# Side-chain changes in a minibinder against a 2'-5' RNA ligase family protein

The starting design is a 67-residue minibinder that lays two helices against a 2'-5' RNA ligase family protein from an unclassified Leptolyngbya.

Target sequence: MVNLSFWLMPEEDHRIPLAKLIEQLSDRFQSTPFTPHVTLGSGVVPWAIADLPTHLDPLVKTIPPLSLNPEPPETSDRFSKTLFIPLKTTPALTHLVTSLQQTVPASLTDCNQPHISLLYKTGVDAAAIAASLTLPLATIAFSELWAIAAPQQFESQADVQHLQCLYRGQLGDTWQNA

Starting design: QEGDDDAADLAALQSAFNQFMDDYIAARRRSRRRRGGASDAALDKYLDLILDEFLDAIERYQQQQQQ

Structure prediction before any mutation:
Amino acid sequence: MVNLSFWLMPEEDHRIPLAKLIEQLSDRFQSTPFTPHVTLGSGVVPWAIADLPTHLDPLVKTIPPLSLNPEPPETSDRFSKTLFIPLKTTPALTHLVTSLQQTVPASLTDCNQPHISLLYKTGVDAAAIAASLTLPLATIAFSELWAIAAPQQFESQADVQHLQCLYRGQLGDTWQNA
Amino acid sequence: QEGDDDAADLAALQSAFNQFMDDYIAARRRSRRRRGGASDAALDKYLDLILDEFLDAIERYQQQQQQ
Repeated sequence: MVNLSFWLMPEEDHRIPLAKLIEQLSDRFQSTPFTPHVTLGSGVVPWAIADLPTHLDPLVKTIPPLSLNPEPPETSDRFSKTLFIPLKTTPALTHLVTSLQQTVPASLTDCNQPHISLLYKTGVDAAAIAASLTLPLATIAFSELWAIAAPQQFESQADVQHLQCLYRGQLGDTWQNA
Repeated sequence: QEGDDDAADLAALQSAFNQFMDDYIAARRRSRRRRGGASDAALDKYLDLILDEFLDAIERYQQQQQQ
């Protein structure tokens, strides 16, 4: 039994700028940096780690890469959402989340408010950054699904350091008319 | 009036940051076709500098609003 968090990952060209933003914010607020992602759901899964490709490869091959539109950054009091970028839900994202829930034999947390977190640190005042920061990305492209071993309680910098990627899948080929 | 000048400066920095990010992504895509890792490192360093300057400006603006 492993607690897995399923992450939708930005493509490399979008991931690198977001990762650098997270690194600089983490340095300024003295917190642990992390990889930019959208959490699709988390839960305790009865799969052996060696079997993750068997279970997840069929899912990722059927889901094309997708794009989501960011909204203005927000803050909250939650450790995992101290400063974050909300994303508009799309039918493609809803389909991915539903397909994931049908694939995983566990109850997953919901993904009703998709977002990319920028900072994991409670007790800081990030409101001026949220008010002033406008990402220049009208749309963010996502190309991978990861499965991450994570603590069930995710509340500390040590918890961030214990995140471990156990699976990386490339979302299926984009069908294109010639 | 002075607050208006500070807000205009932040907006100009935001616009410059937005333009740089678009150019950065385009440049990365061209660099990938050339298979040049060294040019990617130079672009990433410049991104670090621009981002650092932008975050500094936000922090200064916030401090001015508190005075």

All structures and effects on binding here are computed, so they are presumably reasonable estimates, but none is a measurement.

The binder's first helix runs from the target loop containing Thr134 and Pro136, past Pro17, to an acidic patch of Glu11, Glu12 and Asp13. Its second helix sets hydrophobic side chains against target Leu21, Leu25, Ile129 and Leu133, and acidic ones against target Lys20 and Arg28. Each mutant is made from, and compared with, the best design so far, called the parent. Changed residues always belong to the binder.

## 1. Leucine 55 to arginine

Leu55, in the second helix, rests against target Leu21, Leu25 and Arg28. With arginine here, the modelled interaction gets much weaker. No reliable pose emerges, probably because a positive charge is poorly suited to a site between leucines and beside another arginine.

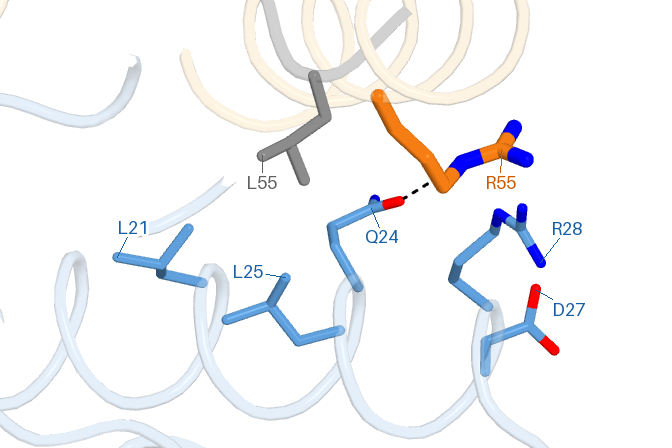
Leucine 55 to arginine near target Leu21, Leu25 and Arg28, with the old side chain gray, the new one orange and target residues blue. The close-ups each come from a single predicted structure, whose polar contacts are dashed; a bond that most other predictions lack is treated as absent in the text.

## 2. Tyrosine 24 to isoleucine

Tyr24, in the first helix, lies against target Pro17. The change is computed to be unfavorable, and the binder's placement becomes uncertain. Aromatic rings stack well on proline, and a shorter, branched side chain may be unable to supply that flat surface.

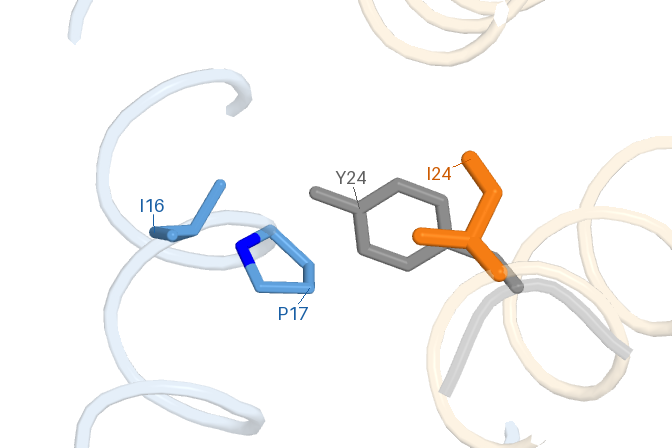
Tyrosine 24 to isoleucine, beside target Ile16 and Pro17.

## 3. Glutamine 14 to tyrosine, aspartate 52 to valine, leucine 55 to aspartate

Gln14 touches target Thr134 and hydrogen-bonds to its backbone. Asp52 makes backbone hydrogen bonds with target Gln24 and Arg28 and a salt bridge with the latter, while Leu55 meets target Leu21, Leu25 and Arg28.

Together the changes weaken the modelled interaction, leaving no dependable pose. A lost salt bridge and another charge at position 55 are plausible causes, but their effects cannot be separated from that of the tyrosine.

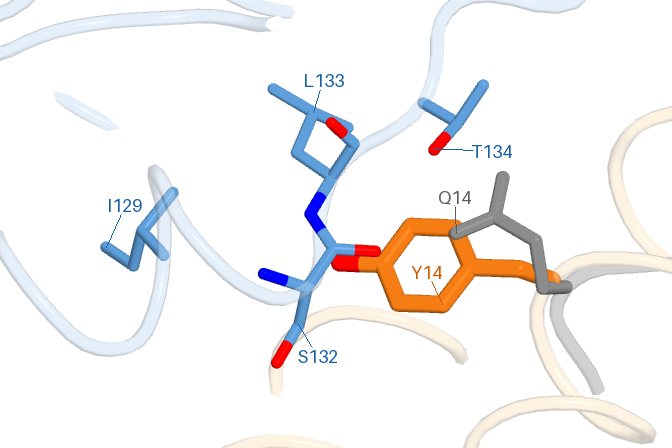
Glutamine 14 to tyrosine, overlaid on the parent's pose near target Ser132, Leu133 and Thr134.

## 4. Glutamine 14 to arginine, asparagine 18 to arginine, methionine 21 to valine

In the parent, Gln14 contacts target Thr134, Asn18 touches target Pro136, and Met21 spans target Pro17 and Pro136. The modelled interaction gets stronger, and this mutant becomes the parent.

Arg14 still touches target Thr134 and hydrogen-bonds both to it and to the backbone of target Ser132. Arg18 and Val21 keep the proline contacts, and binder Tyr24 now also reaches target Ile16. The gain could come from hydrogen bonding or from a closer fit of the helix, so no single change earns the credit.

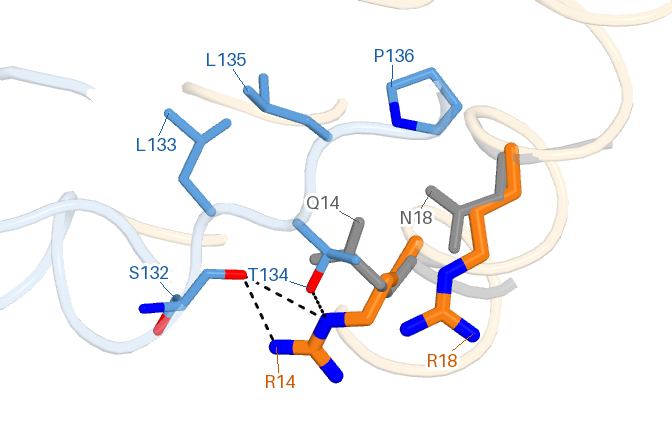
Glutamine 14 to arginine and asparagine 18 to arginine, along the target stretch from Ser132 to Pro136.

## 5. Arginine 28 to tyrosine

The binder's Arg28 forms salt bridges with target Glu12 and Asp13 and leans on Glu12 and Ile16. Tyrosine is computed to be strongly unfavorable. The binder cannot be placed reliably, which suggests that a neutral ring is no substitute for a positive charge at the acidic patch.

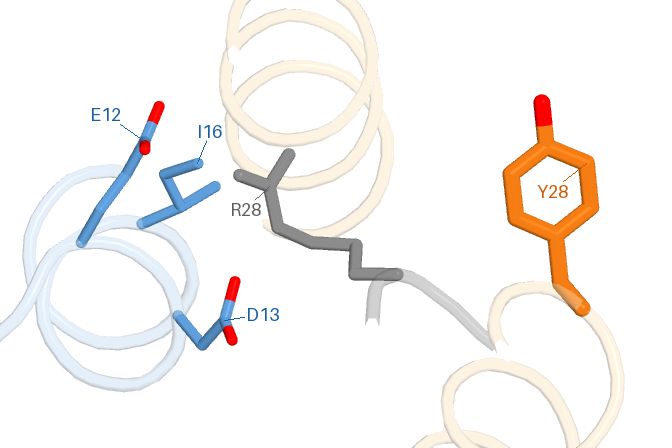
Arginine 28 to tyrosine, overlaid on the parent's pose with target Glu12, Asp13 and Ile16.

## 6. Tyrosine 24 to valine

Tyr24 now covers both Ile16 and Pro17 of the target. Valine makes the modelled interaction much weaker, and the pose is uncertain. Like isoleucine, it probably lacks the reach and breadth of the ring, and both residues branch at the beta carbon, which is less comfortable in a helix.

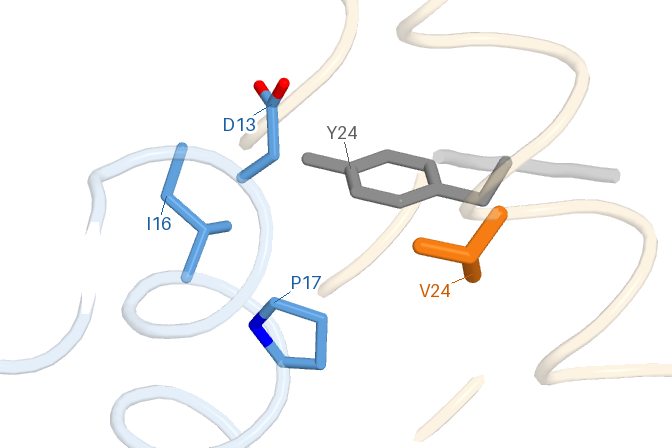
Tyrosine 24 to valine, overlaid on the parent's pose with target Asp13, Ile16 and Pro17.

## 7. Arginine 14 to alanine

Arg14 lies on target Thr134, with hydrogen bonds to that residue and to the Ser132 backbone. The change is computed to be favorable, and alanine is carried forward.

Ala14 keeps the contact with target Thr134 but none of the hydrogen bonds. Those bonds may not repay the cost of ordering a long side chain and stripping away its water. Alanine also favors a helix.

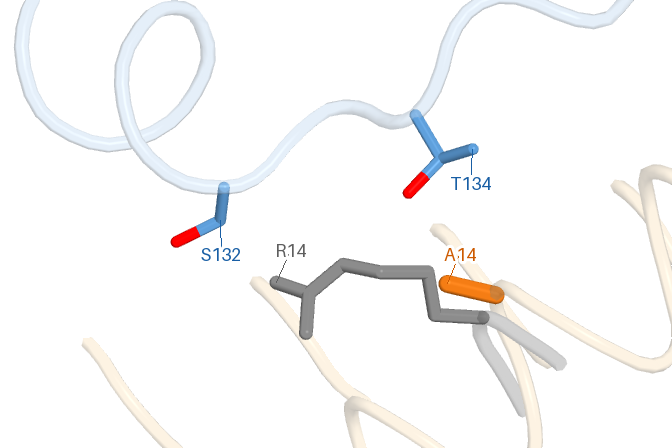
Arginine 14 to alanine, beside target Ser132 and Thr134.

## 8. Leucine 10 to phenylalanine

Leu10 only grazes target Ser132. With phenylalanine, the modelled interaction is essentially unchanged, so the parent keeps leucine.

The ring settles against target Ser132, to which binder Gln62 now hydrogen-bonds. Binder Phe17 and Leu55 gain contacts with target Thr134 and Leu21, respectively, while binder Ile25 loses target Asp13. These shifts seem to cancel or to matter little.

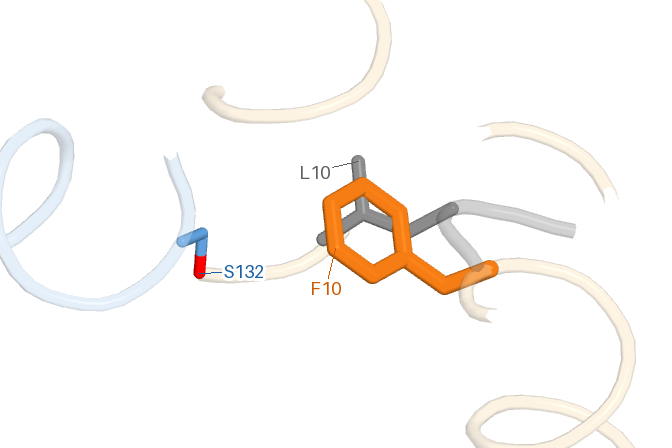
Leucine 10 to phenylalanine, next to target Ser132.

## 9. Isoleucine 58 to tyrosine

Ile58, in the second helix, sits against target Ile129 and Ser132. The modelled interaction becomes far weaker with tyrosine, and no trustworthy pose is found. The space beside this target helix is probably too tight for a large ring with a polar tip.

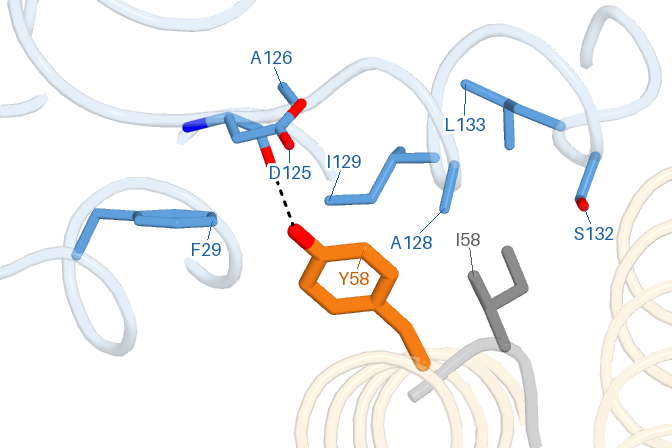
Isoleucine 58 to tyrosine, among target residues including Phe29, Ile129, Ser132 and Leu133.

## 10. Glutamine 62 to isoleucine

Gln62, near the end of the second helix, touches target Ala128. Isoleucine strengthens the modelled interaction and joins the parent. It keeps target Ala128 and adds Ile129, so a nonpolar side chain likely matches this hydrophobic surface better than an amide does.

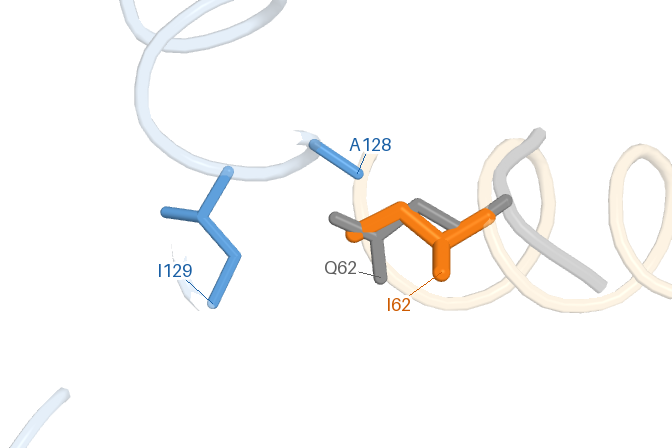
Glutamine 62 to isoleucine, beside target Ala128 and Ile129.

## 11. Isoleucine 58 to leucine

In this parent, Ile58 contacts target Ile129, Ser132 and Leu133. Its isomer leucine is computed to be favorable and is kept.

Leu58 touches target Ser132 and Leu133 but no longer Ile129, so the contacts alone do not explain the gain. Leucine may fit with less strain, or help through its greater preference for helices.

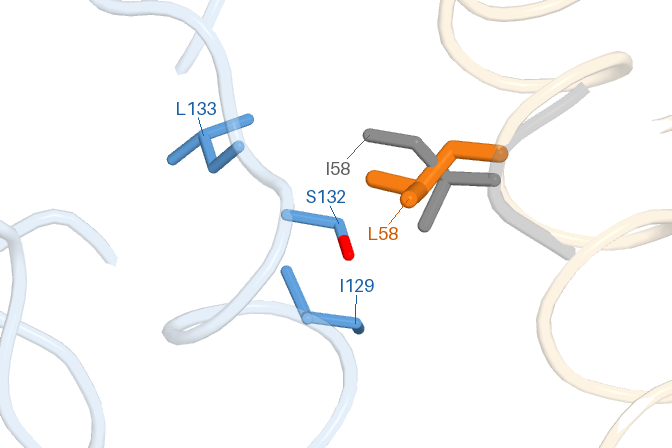
Isoleucine 58 to leucine, with target Ile129, Ser132 and Leu133.

## 12. Leucine 47 to isoleucine

Leu47, in the second helix, nestles against target Pro17 and Lys20. Here the modelled interaction gets much weaker.

Ile47 touches the same residues, and binder Ile25 even gains target His14, so the contacts leave the loss unexplained. Branching close to the backbone may disturb the helix or its fit, consistent with the preference for leucine at position 58.

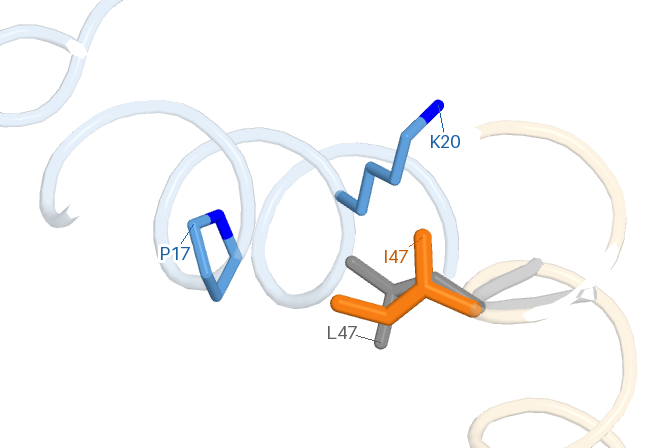
Leucine 47 to isoleucine, against target Pro17 and Lys20.

## 13. Isoleucine 25 to tyrosine, arginine 28 to asparagine, leucine 58 to valine

Ile25 touches target Asp13, and Leu58 meets target Ser132 and Leu133. Binder Arg28 pairs with target Glu12 and Asp13 and rests on Ile16.

The combination is computed to be highly unfavorable and gives no clear pose. Removing the charge at position 28 is a likely contributor, given mutant 5, although either of the other changes could also be costly.

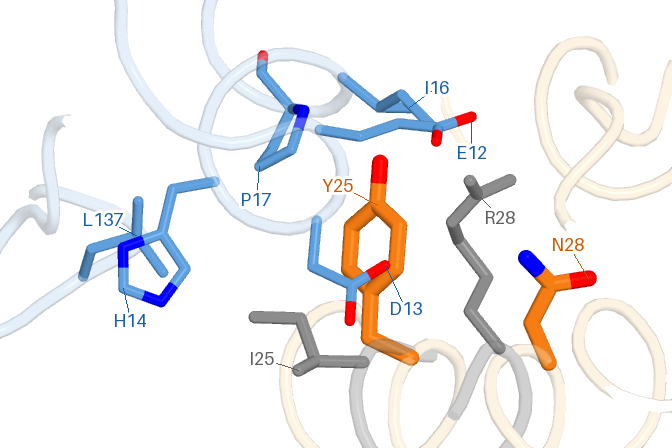
Isoleucine 25 to tyrosine and arginine 28 to asparagine, near target Glu12, Asp13, His14 and Ile16.

## 14. Alanine 14 to arginine

Ala14 touches target Thr134, and this change restores the arginine of an earlier parent. The modelled interaction weakens sharply, even though the hydrogen bonds to target Thr134 and the Ser132 backbone return.

This agrees with mutant 7 and suggests that mutant 4 may have owed its gain to its other changes. A hydrogen bond in a model need not be a net benefit.

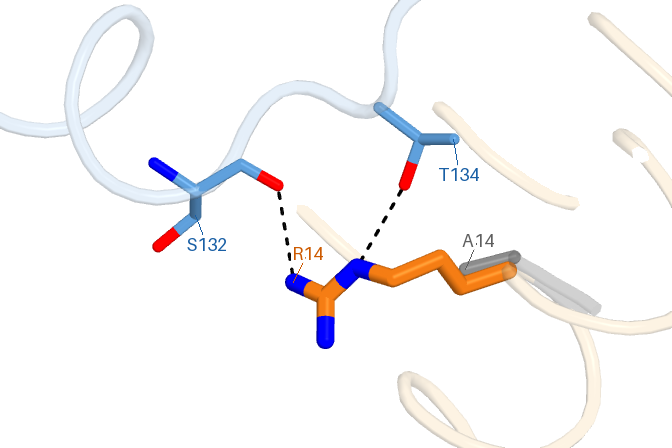
Alanine 14 to arginine, beside target Ser132 and Thr134.

## 15. Arginine 32 to lysine

Arg32, in the first helix, forms a salt bridge with target Asp13. Lysine is computed to be very unfavorable despite keeping the charge, and the binder's position is left in doubt. Arginine's longer reach and flat guanidinium group may be needed to engage the carboxylate.

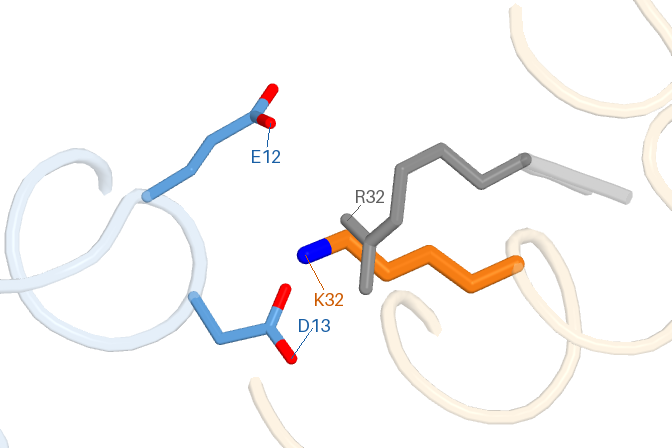
Arginine 32 to lysine, near target Glu12 and Asp13.

## 16. Isoleucine 25 to alanine

Ile25 presses against target Asp13. Trimming it to alanine leaves the modelled interaction much weaker, with no well-defined pose. Its bulk may fill a gap and shield the neighboring salt bridges from water, which a methyl group could hardly do.

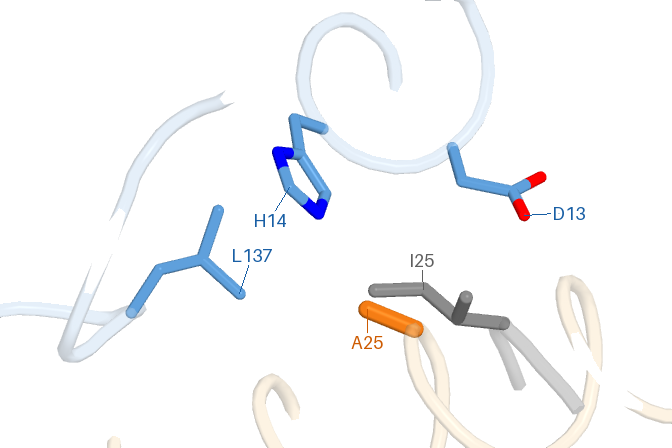
Isoleucine 25 to alanine, with target Asp13, His14 and Leu137.

## 17. Arginine 29 to tyrosine

Arg29 makes salt bridges with target Glu11 and Asp13. The change is computed to be strongly unfavorable, and the complex has no convincing arrangement. As at binder position 28, the likely cause is the loss of charge pairing with the acidic patch.

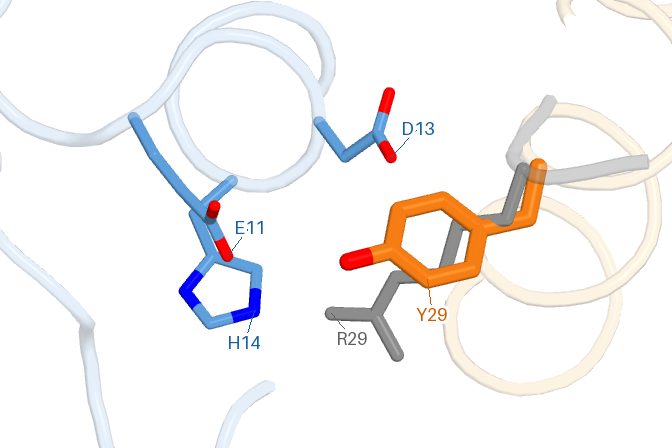
Arginine 29 to tyrosine, near target Glu11, Asp13 and His14.

## The final design

The best design overall is mutant 11: QEGDDDAADLAALASAFRQFVDDYIAARRRSRRRRGGASDAALDKYLDLILDEFLDALERYIQQQQQ

It carries glutamine 14 to alanine, asparagine 18 to arginine, methionine 21 to valine, isoleucine 58 to leucine and glutamine 62 to isoleucine. Its modelled interaction is much stronger than that of the starting design, and its interface is predicted with confidence.

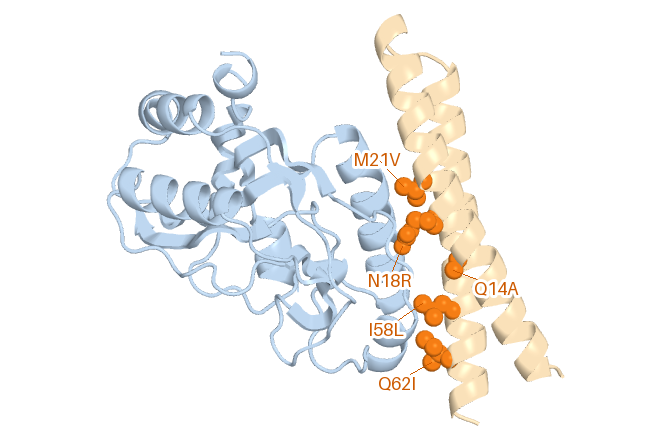
The whole final complex, with the target pale blue, the binder pale orange and side chains that differ from the start as orange spheres.

## What this target wants from a binder

On the first helix, the predictions favor arginines at 28, 29 and 32 facing target Glu11, Glu12 and Asp13, with the bulk of Ile25 beside them and the ring of Tyr24 over target Ile16 and Pro17. Next to target Thr134, they prefer alanine to arginine at position 14. Binder Arg18 and Val21 also meet that loop, but are supported only as part of a combined change.

On the second helix, they favor aliphatic side chains of particular shapes: Leu47 against target Pro17 and Lys20, Leu55 against target Leu21 and Leu25, Leu58 against target Ser132 and Leu133, and Ile62 against target Ala128 and Ile129. Binder Asp48 pairs with target Lys20, and binder Asp52, Asp56 and Glu59 with target Arg28, though none of these acids is tested alone.

The predictions argue against a charge at binder position 55, a large ring at 58, smaller side chains at 24 or 25, and the loss of any arginine at the acidic patch. Even conservative changes, such as isoleucine at 47 or lysine at 32, can greatly weaken the modelled interaction.